# Side-chain swaps in a minibinder against a bacterial protein adenylyltransferase

The target was a bacterial protein adenylyltransferase, or possibly one domain of it. The site was a mostly helical surface where aromatic and aliphatic side chains lay among charged ones.

Target sequence: MGIHKYLFQDVYTWAGKVRIVEISKAGKQFLPTSAFDTGFAYVDKLIGEYRKIDKKDLPAIARKLAEILDNINYLHPFREGNGRVQREFLRVLAREKSMILNLNPPDNSKIYKQYMRGTIEGDVGQLTDLILTCFKNKFDN

Starting sequence of the 64-residue minibinder: DNGIMFLKILARVIMEEFGYSDKEVIEVLKELAELKKNGMSPKDARRIFYKLIKILEKADEESQ

The predicted pose of the binder on its target:
């Protein structure tokens, strides 16, 4: 029963933030080739926009990082520990703006839980608020 | 523009955060630079992406 539920839950529409889960486990991408190429180009567009944001505009920085994270999830669900690659990707981008970003701090499990919920649900607004909060606290190891 | 920025950042993540050998990633980056010079197609971008994913998967196994 549980396995069948996961199979039905593995596919979302593009408009509904398609997530590739169990279907891509064998290293195959679920997305059609054209959808992958479109998503690939779109993530690059978002990164380009990110790099033009004034480093003092923390809300805009946080919003764009959340958008980038959400769109990376369409391209390729990384393996077990896959959240680490996504988090480190955002960490590298945050460093370009001289910001420290830790979405899995050992002393605050609420941060990681909110990050996981936002990525699963595709909630860019929640992810934006979370990232901005992490920036303003500066103690989020 | 065809994922070149994404691919460069992914390469940096692999080298800096997963502690994998710089040699393999640097060779992929050299290939990426040549492709950019000659006009990188979406097929080229996908090939580079999956080379980086293969390196990442190997590094992740070794870091466990």
């Amino acid at each position: 029963m549980g396995i069948h539920k996961y199979l039905f839950q593995d596919v979302y529409t593009w408009a509904g933030k398609v997530r590739i889960v169990e279907i891509s486990k064998a290293g195959k991408q679920f997305l059609p080739t054209s959808a992958f190429d479109t998503g690939f180009a779109y993530v690059d567009k978002l990164i380009g926009e990110y790099r033009k944001i004034d480093k003092k505009d923390l809300p805009a920085i946080a919003r764009k990082l959340a958008e980038i994270l959400d769109n990376i999830n369409y391209l390729h669900p990384f393996r077990e520990g896959n959240g680490r690659v996504q988090r480190e990707f955002l960490r590298v981008l945050a460093r370009e703006k001289s910001m420290i970003l830790n979405l899995n701090p050992p002393d605050n499990s609420k941060i990681y839980k909110q990050y996981m919920r936002g990525t699963i649900e595709g909630d860019v607004g929640q992810l934006t608020d979370l990232i901005l909060t992490c920036f303003k606290n500066k103690f989020d190891n | 523009d065809n994922g070149i920025m994404f691919l460069k950042i992914l390469a940096r993540v692999i080298m800096e955060e997963f502690g994998y050998s710089d040699k393999e990633v640097i060779e992929v980056l050299k290939e990426l630079a040549e492709l950019k010079k000659n006009g990188m197609s979406p097929k080229d971008a996908r090939r580079i992406f999956y080379k980086l994913i293969k390196i990442l998967e190997k590094a992740d196994e070794e870091s466990q």

Every structure and binding outcome here was computed, not measured.

In the starting model, the binder's first helix ran from target Asp44, across Ile47 and Phe89, toward Arg84 and Glu88. Its third helix lay along target Phe36, Asp37, Phe40 and His76. Each trial applied one or more swaps to the parent sequence, meaning the best design so far, and was compared with it.

1. Swapping tyrosine 50 to threonine, in the binder's third helix, was predicted to be neutral. The tyrosine had only grazed target Phe36 and His76, and threonine made no lasting contact. Binder Leu7 also came away from target Phe40. A ring so loosely engaged probably had little to lose, and the parent sequence stayed as it was.

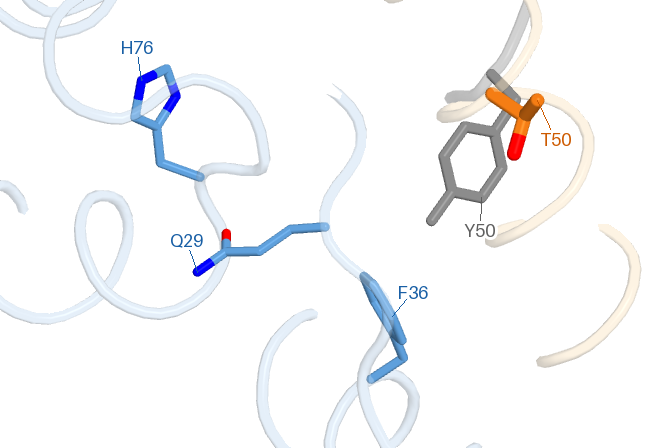
Tyrosine 50 to threonine near target Gln29, Phe36 and His76, with the old side chain in gray, the new one in orange and target residues in blue. Throughout, dashed lines are the polar contacts of just the one model drawn; a bond that most other predictions lack is treated as absent in the text.

2. Changing leucine 10 to valine, in the first helix, was predicted to be strongly deleterious. Leucine had brushed target Val85 and Phe89, while valine actually settled against Phe89, so the local contacts did not explain the drop. Elsewhere, binder Leu7 left target Phe40 and binder Glu17 lost a backbone hydrogen bond with target Arg84. Valine suits helices less well than leucine and may have disturbed how this one sat. The swap was discarded.

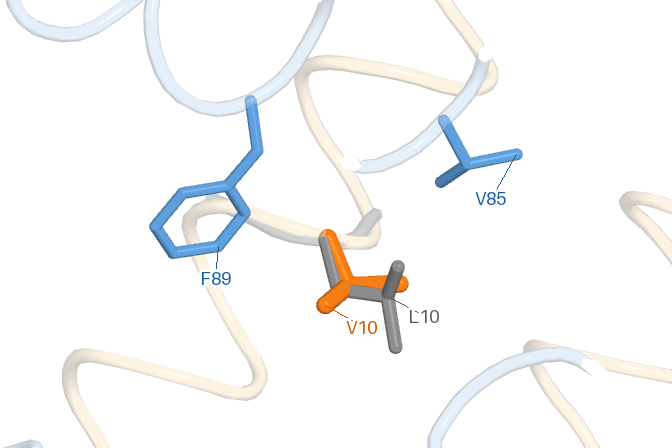
Leucine 10 to valine beside target Val85 and Phe89.

3. The swap of phenylalanine 18 to glutamine, late in the first helix, was predicted to be harmless. The ring had rested on target Arg84 and Val85, whereas glutamine found no regular partner. New salt bridges may have compensated, joining binder Glu16 to target Arg91 and binder Glu17 and Asp60 to target Arg84. The parent sequence was retained.

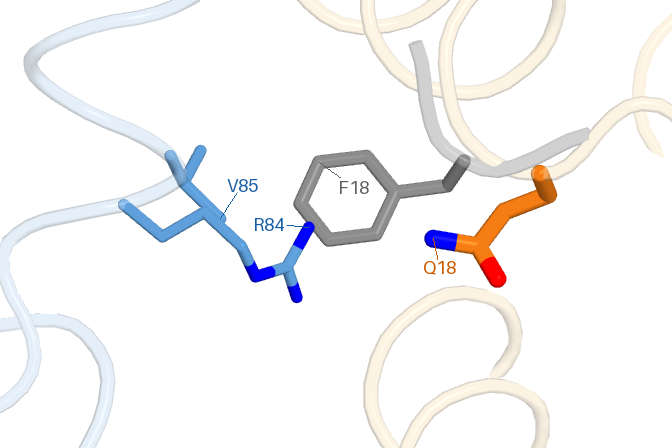
Phenylalanine 18 to glutamine beside target Arg84 and Val85.

4. Together, arginine 12 to glutamate and tyrosine 50 to phenylalanine were predicted to boost binding. In the first helix, position 12 gave up its contact with target Val92. In the third, the ring at position 50, now without its hydroxyl, lay against target Phe36, and binder Arg46 reached target Phe40. Closer packing on this aromatic patch was a plausible cause, although neither swap was tested alone. Both entered the parent sequence.

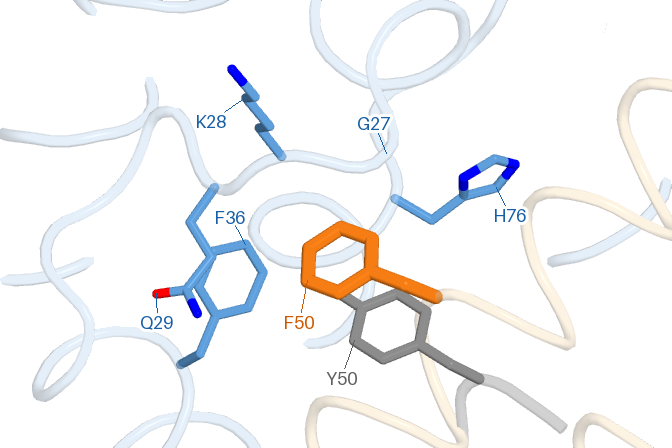
Tyrosine 50 to phenylalanine among target Gly27, Lys28, Gln29, Phe36 and His76.

5. With phenylalanine 6 to glutamine, isoleucine 9 to leucine and phenylalanine 50 to tyrosine, predicted affinity was much lower. Binder Phe6, early in the first helix, had filled a pocket formed by target Phe40, Val43, Ile72, Leu75 and Phe89. Glutamine hydrogen-bonded to target His76 and the Phe40 backbone but no longer reached Ile72 or Leu75. Binder Leu9 lacked the contact with target Val92, and binder Tyr50 only skimmed target Phe36. The new polar bonds apparently could not repay the lost hydrophobic packing, and all three swaps were dropped.

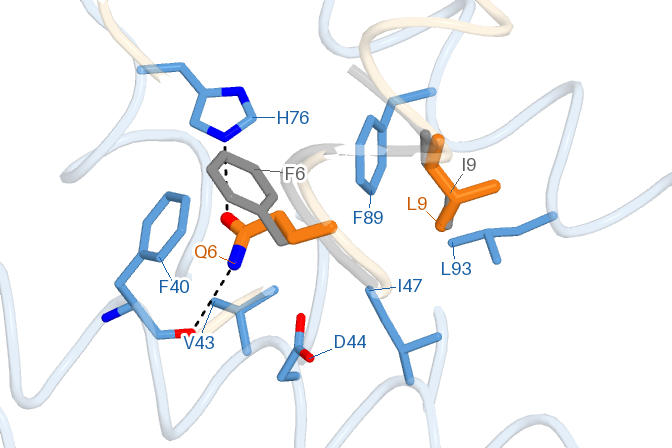
Phenylalanine 6 to glutamine and isoleucine 9 to leucine, with target Phe40, Val43, Ile47, His76, Phe89 and Leu93.

6. Taking phenylalanine 50 to tryptophan was predicted to be neutral. The larger ring leaned on target Phe36 just as the smaller had, and binder Glu17 recovered its backbone hydrogen bond with target Arg84. This edge of the site seemed to have room for extra bulk without rewarding it, so the parent sequence kept phenylalanine.

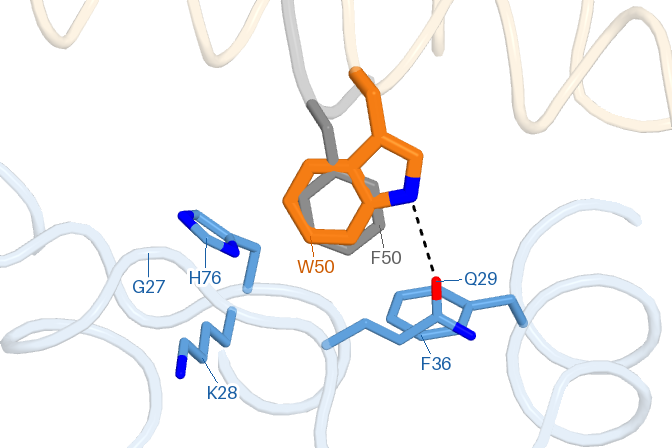
Phenylalanine 50 to tryptophan near target Gln29, Phe36 and His76.

7. The first-helix pair of isoleucine 9 to methionine and valine 13 to histidine was predicted to be very harmful. Isoleucine had nestled among target Ile47, Phe89, Val92 and Leu93, but methionine kept only Phe89 of these and stretched toward Arg51. Valine had sat on target Glu88 and Phe89, while histidine made only glancing contact with Glu88 and Val92. Binder Glu16 also lost its salt bridge to target Arg95, and binder Phe6 and Phe18 lost some packing. Such scattered losses suggested a poorly seated helix, for which either swap could have been responsible. Neither was kept.

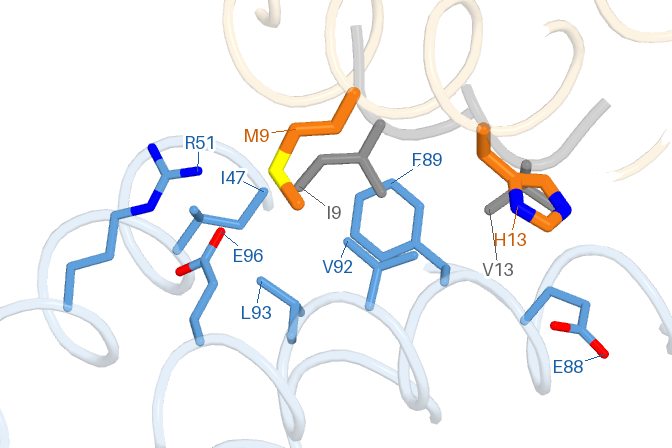
Isoleucine 9 to methionine and valine 13 to histidine, with target Ile47, Arg51, Glu88, Phe89, Val92 and Leu93.

8. Combining phenylalanine 6 to leucine with arginine 46 to tyrosine was predicted to diminish binding. Leucine still touched target Val43 and Phe89 but fell short of Phe40, Ile72 and Leu75, suggesting that the pocket called for size as well as hydrophobicity. In the third helix, tyrosine stayed on target Phe36 and Phe40 but lost the arginine's contact with Thr33 and its salt bridge to Asp37. Either loss could have mattered, and the parent sequence stood.

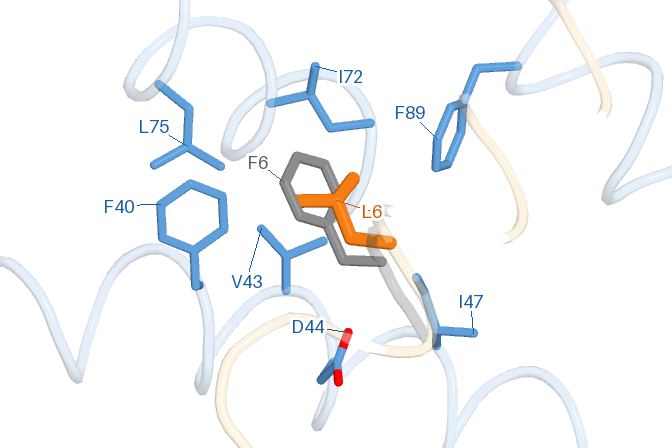
Phenylalanine 6 to leucine among target Phe40, Val43, Ile72, Leu75 and Phe89.

9. After the swaps of valine 13 to arginine, phenylalanine 18 to glutamate and isoleucine 53 to histidine, predicted affinity was far lower. In the parent sequence, Val13 had contacted target Glu88 and Phe89, binder Phe18 had covered target Arg84 and Val85, and binder Ile53 had met target His76. The variant could not be placed reliably on the target, leaving no new contacts to interpret. Crowding by a long arginine at position 13 was one possible cause. The set was rejected.

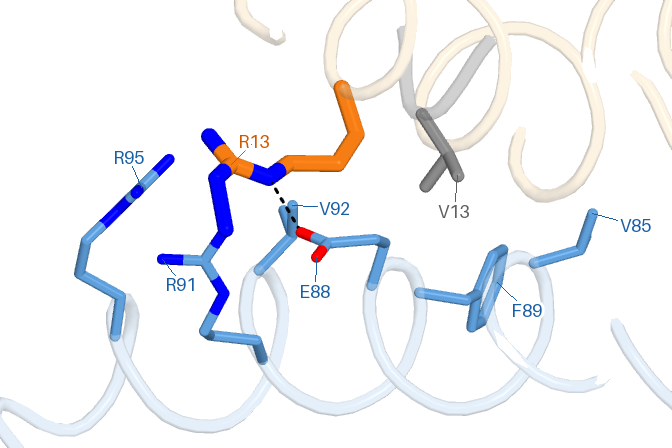
Valine 13 to arginine, with target Val85, Glu88, Phe89, Arg91, Val92 and Arg95.

10. Methionine 5 to isoleucine, glutamate 12 to glutamine and aspartate 60 to glutamate were jointly predicted to be harmless. Isoleucine preserved the packing on target Asp44 and Ile47, along with a hydrogen bond to Asp44 that came from the binder's backbone and needed no particular side chain. Glutamine lay just within reach of target Val92 and Arg95. Late in the third helix, position 60 lost its salt bridge to target Arg84, with no evident net cost. None of the swaps was carried forward.

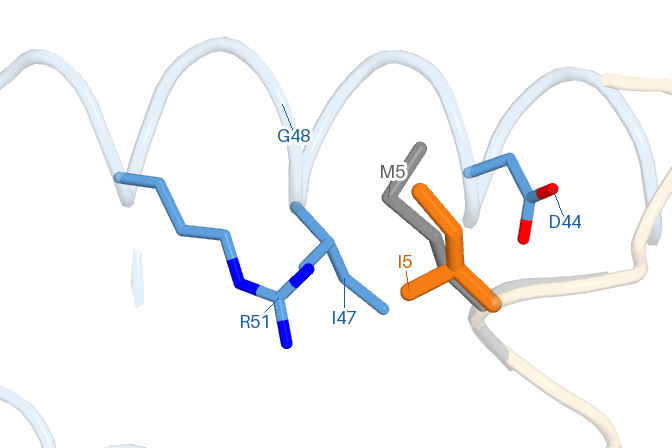
Methionine 5 to isoleucine beside target Asp44, Ile47, Gly48 and Arg51.

11. Pairing phenylalanine 50 to histidine with isoleucine 53 to leucine was predicted to be neutral. Leucine took over the contact with target His76, but histidine did not hold on to Phe36. Binder Phe49 meanwhile traded target Phe36 for His76. That the contact at position 50 could go so cheaply cautioned against crediting it with the whole gain in trial 4. The parent sequence was unchanged.

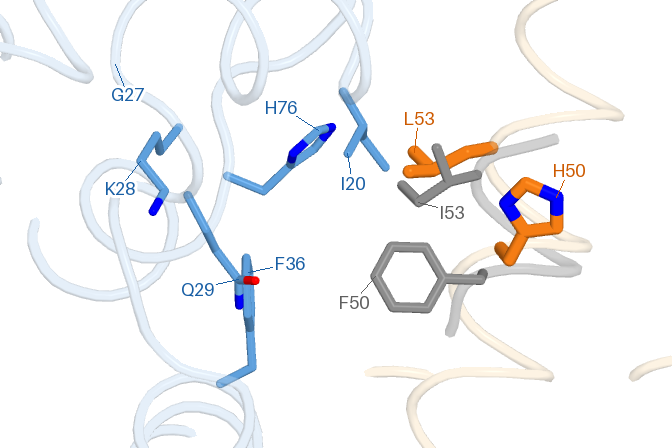
Phenylalanine 50 to histidine and isoleucine 53 to leucine near target Gln29, Phe36 and His76.

12. Changing valine 13 to alanine was predicted to be beneficial. Alanine kept the contacts with target Glu88 and Phe89, and its neighbors gained packing, binder Leu10 on target Phe89 and binder Ile14 on target Val85. The small, helix-favoring side chain probably let the first helix lie closer, which would also fit the results with bulky residues in trials 7 and 9. Binder Glu16 now sat near the like charge of target Glu88. Alanine joined the parent sequence.

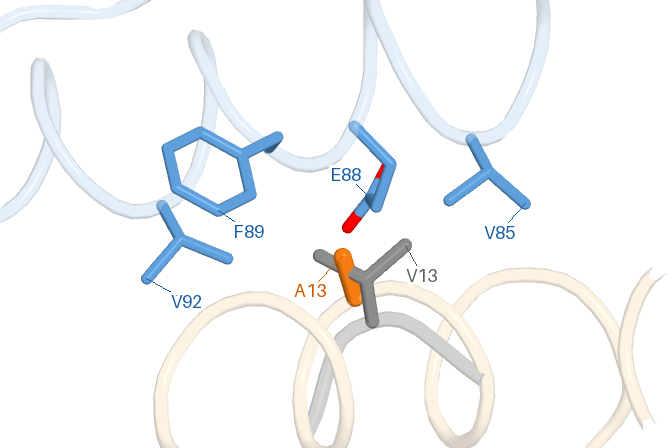
Valine 13 to alanine facing target Val85, Glu88, Phe89 and Val92.

13. Asparagine 2 to lysine, made alongside arginine 46 to histidine, was predicted to be deleterious. Position 2, in the binder's opening loop, touched the target only lightly in either form. Histidine kept target Phe36 but lost Thr33, Phe40 and the salt bridge to Asp37. As in trial 8, this hinted that arginine's reach and charge suited the spot, though it was never replaced alone. Both swaps were set aside.

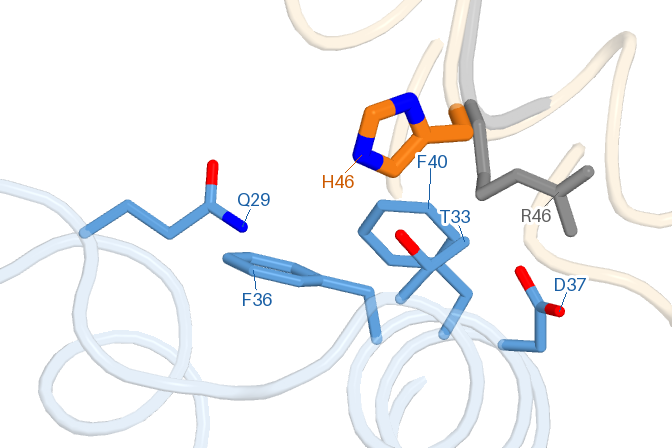
Arginine 46 to histidine with target Thr33, Phe36, Asp37 and Phe40.

14. The combination of phenylalanine 6 to isoleucine, leucine 56 to glutamine and aspartate 60 to asparagine was predicted to diminish binding sharply. Isoleucine picked up target Ile47 but missed Ile72 and Leu75, as the earlier replacements at position 6 had. In the third helix, glutamine stayed on target Val85 and hydrogen-bonded to Asn82. Position 60 lost its own bond to target Asn82, and its salt bridge with Arg84 became a hydrogen bond. An underfilled pocket was a likely but unproven cause, and the parent sequence was retained.

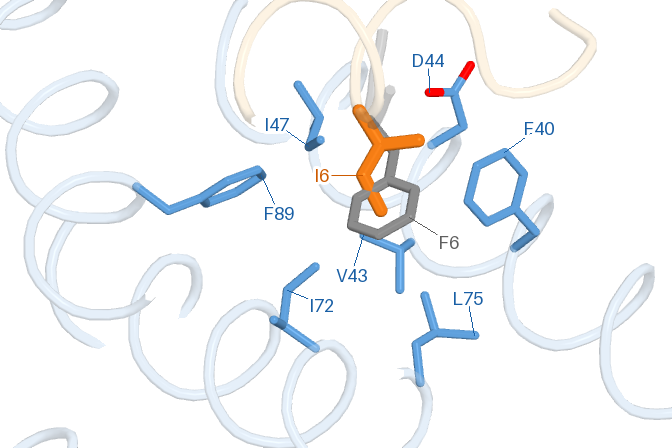
Phenylalanine 6 to isoleucine among target Phe40, Val43, Ile47, Ile72, Leu75 and Phe89.

15. With proline 42 to glutamate and phenylalanine 50 to arginine, both in the third helix, predicted affinity was lower. Proline had rested against target Asp37, and glutamate did so too, placing one negative charge beside another. Arginine abandoned target Phe36 without finding another partner. Since losing that contact had been tolerated in trial 11, repulsion seemed the likelier explanation, although the swaps were not separated. Neither was adopted.

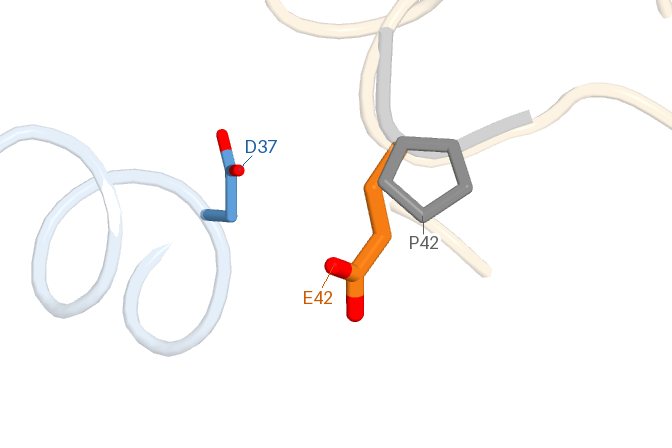
Proline 42 to glutamate beside target Asp37.

16. Swapping aspartate 1 to serine, glutamate 16 to histidine and aspartate 60 to glutamate was predicted to be helpful. At the binder's amino terminus, serine hydrogen-bonded to target Asp44, which the aspartate had merely skirted. Histidine gave up a salt bridge with target Arg95 but replaced the like-charge pairing at Glu88 with a hydrogen bond, and binder Glu17 gained a salt bridge to target Arg91. Binder Glu60 lay against target Asn82 without the aspartate's polar bonds to Asn82 and Arg84. Removing acids from beside target acids plausibly outweighed those losses, though no swap could be credited alone. All three were kept.

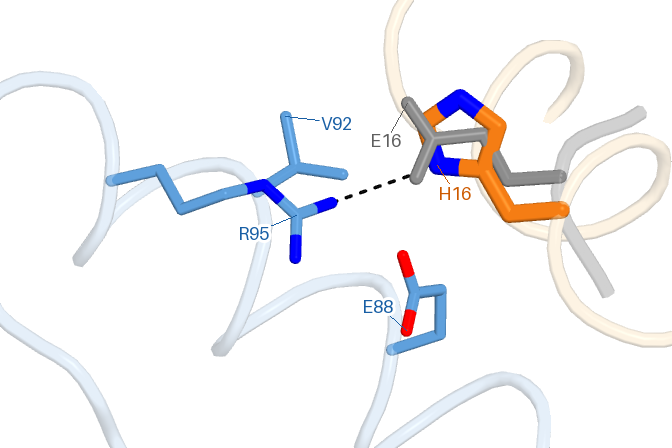
Glutamate 16 to histidine with target Glu88, Val92 and Arg95.

The design from trial 16 was the best overall, with a confidently modelled interface and a predicted affinity far higher than at the start. It carried aspartate 1 to serine, arginine 12 to glutamate, valine 13 to alanine, glutamate 16 to histidine, tyrosine 50 to phenylalanine and aspartate 60 to glutamate.

Final sequence: SNGIMFLKILAEAIMHEFGYSDKEVIEVLKELAELKKNGMSPKDARRIFFKLIKILEKAEEESQ

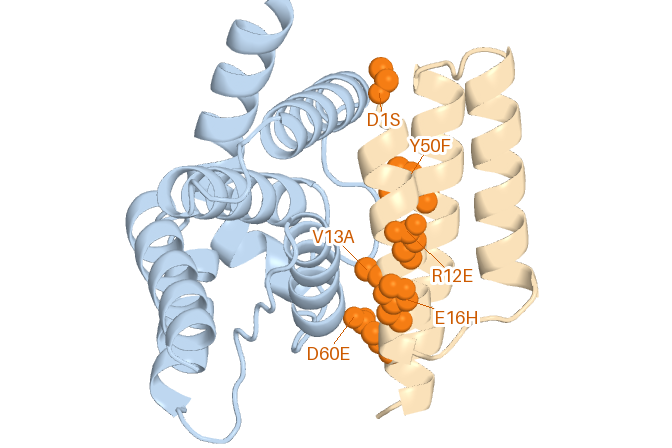
The final complex, with the target in pale blue, the binder in pale orange and the side chains that differ from the start as orange spheres.

The predictions favored a first helix seated closely on the hydrophobic surface around target Phe89, with the backbone of binder residues 3 to 6 hydrogen-bonded to target Asp44. On the binder, that meant phenylalanine at position 6 to reach target Ile72 and Leu75, isoleucine at 9, leucine rather than valine at 10, and a small alanine at 13. The evidence for positions 10 and 13 included single swaps, while that for 6 and 9 came only from combinations.

On the third helix, the predictions favored arginine at position 46, spanning target Phe36 and Phe40 and pairing with Asp37. Binder position 50 accepted varied side chains, and positions 5, 18 and 53 each tolerated a replacement. Uncharged hydrogen-bonding residues appeared to suit binder positions 1 and 16. The changes to avoid, by these predictions, were a smaller side chain at position 6, bulk at 13, loss of the arginine at 46, and extra negative charge facing target Asp37, Asp44 or Glu88.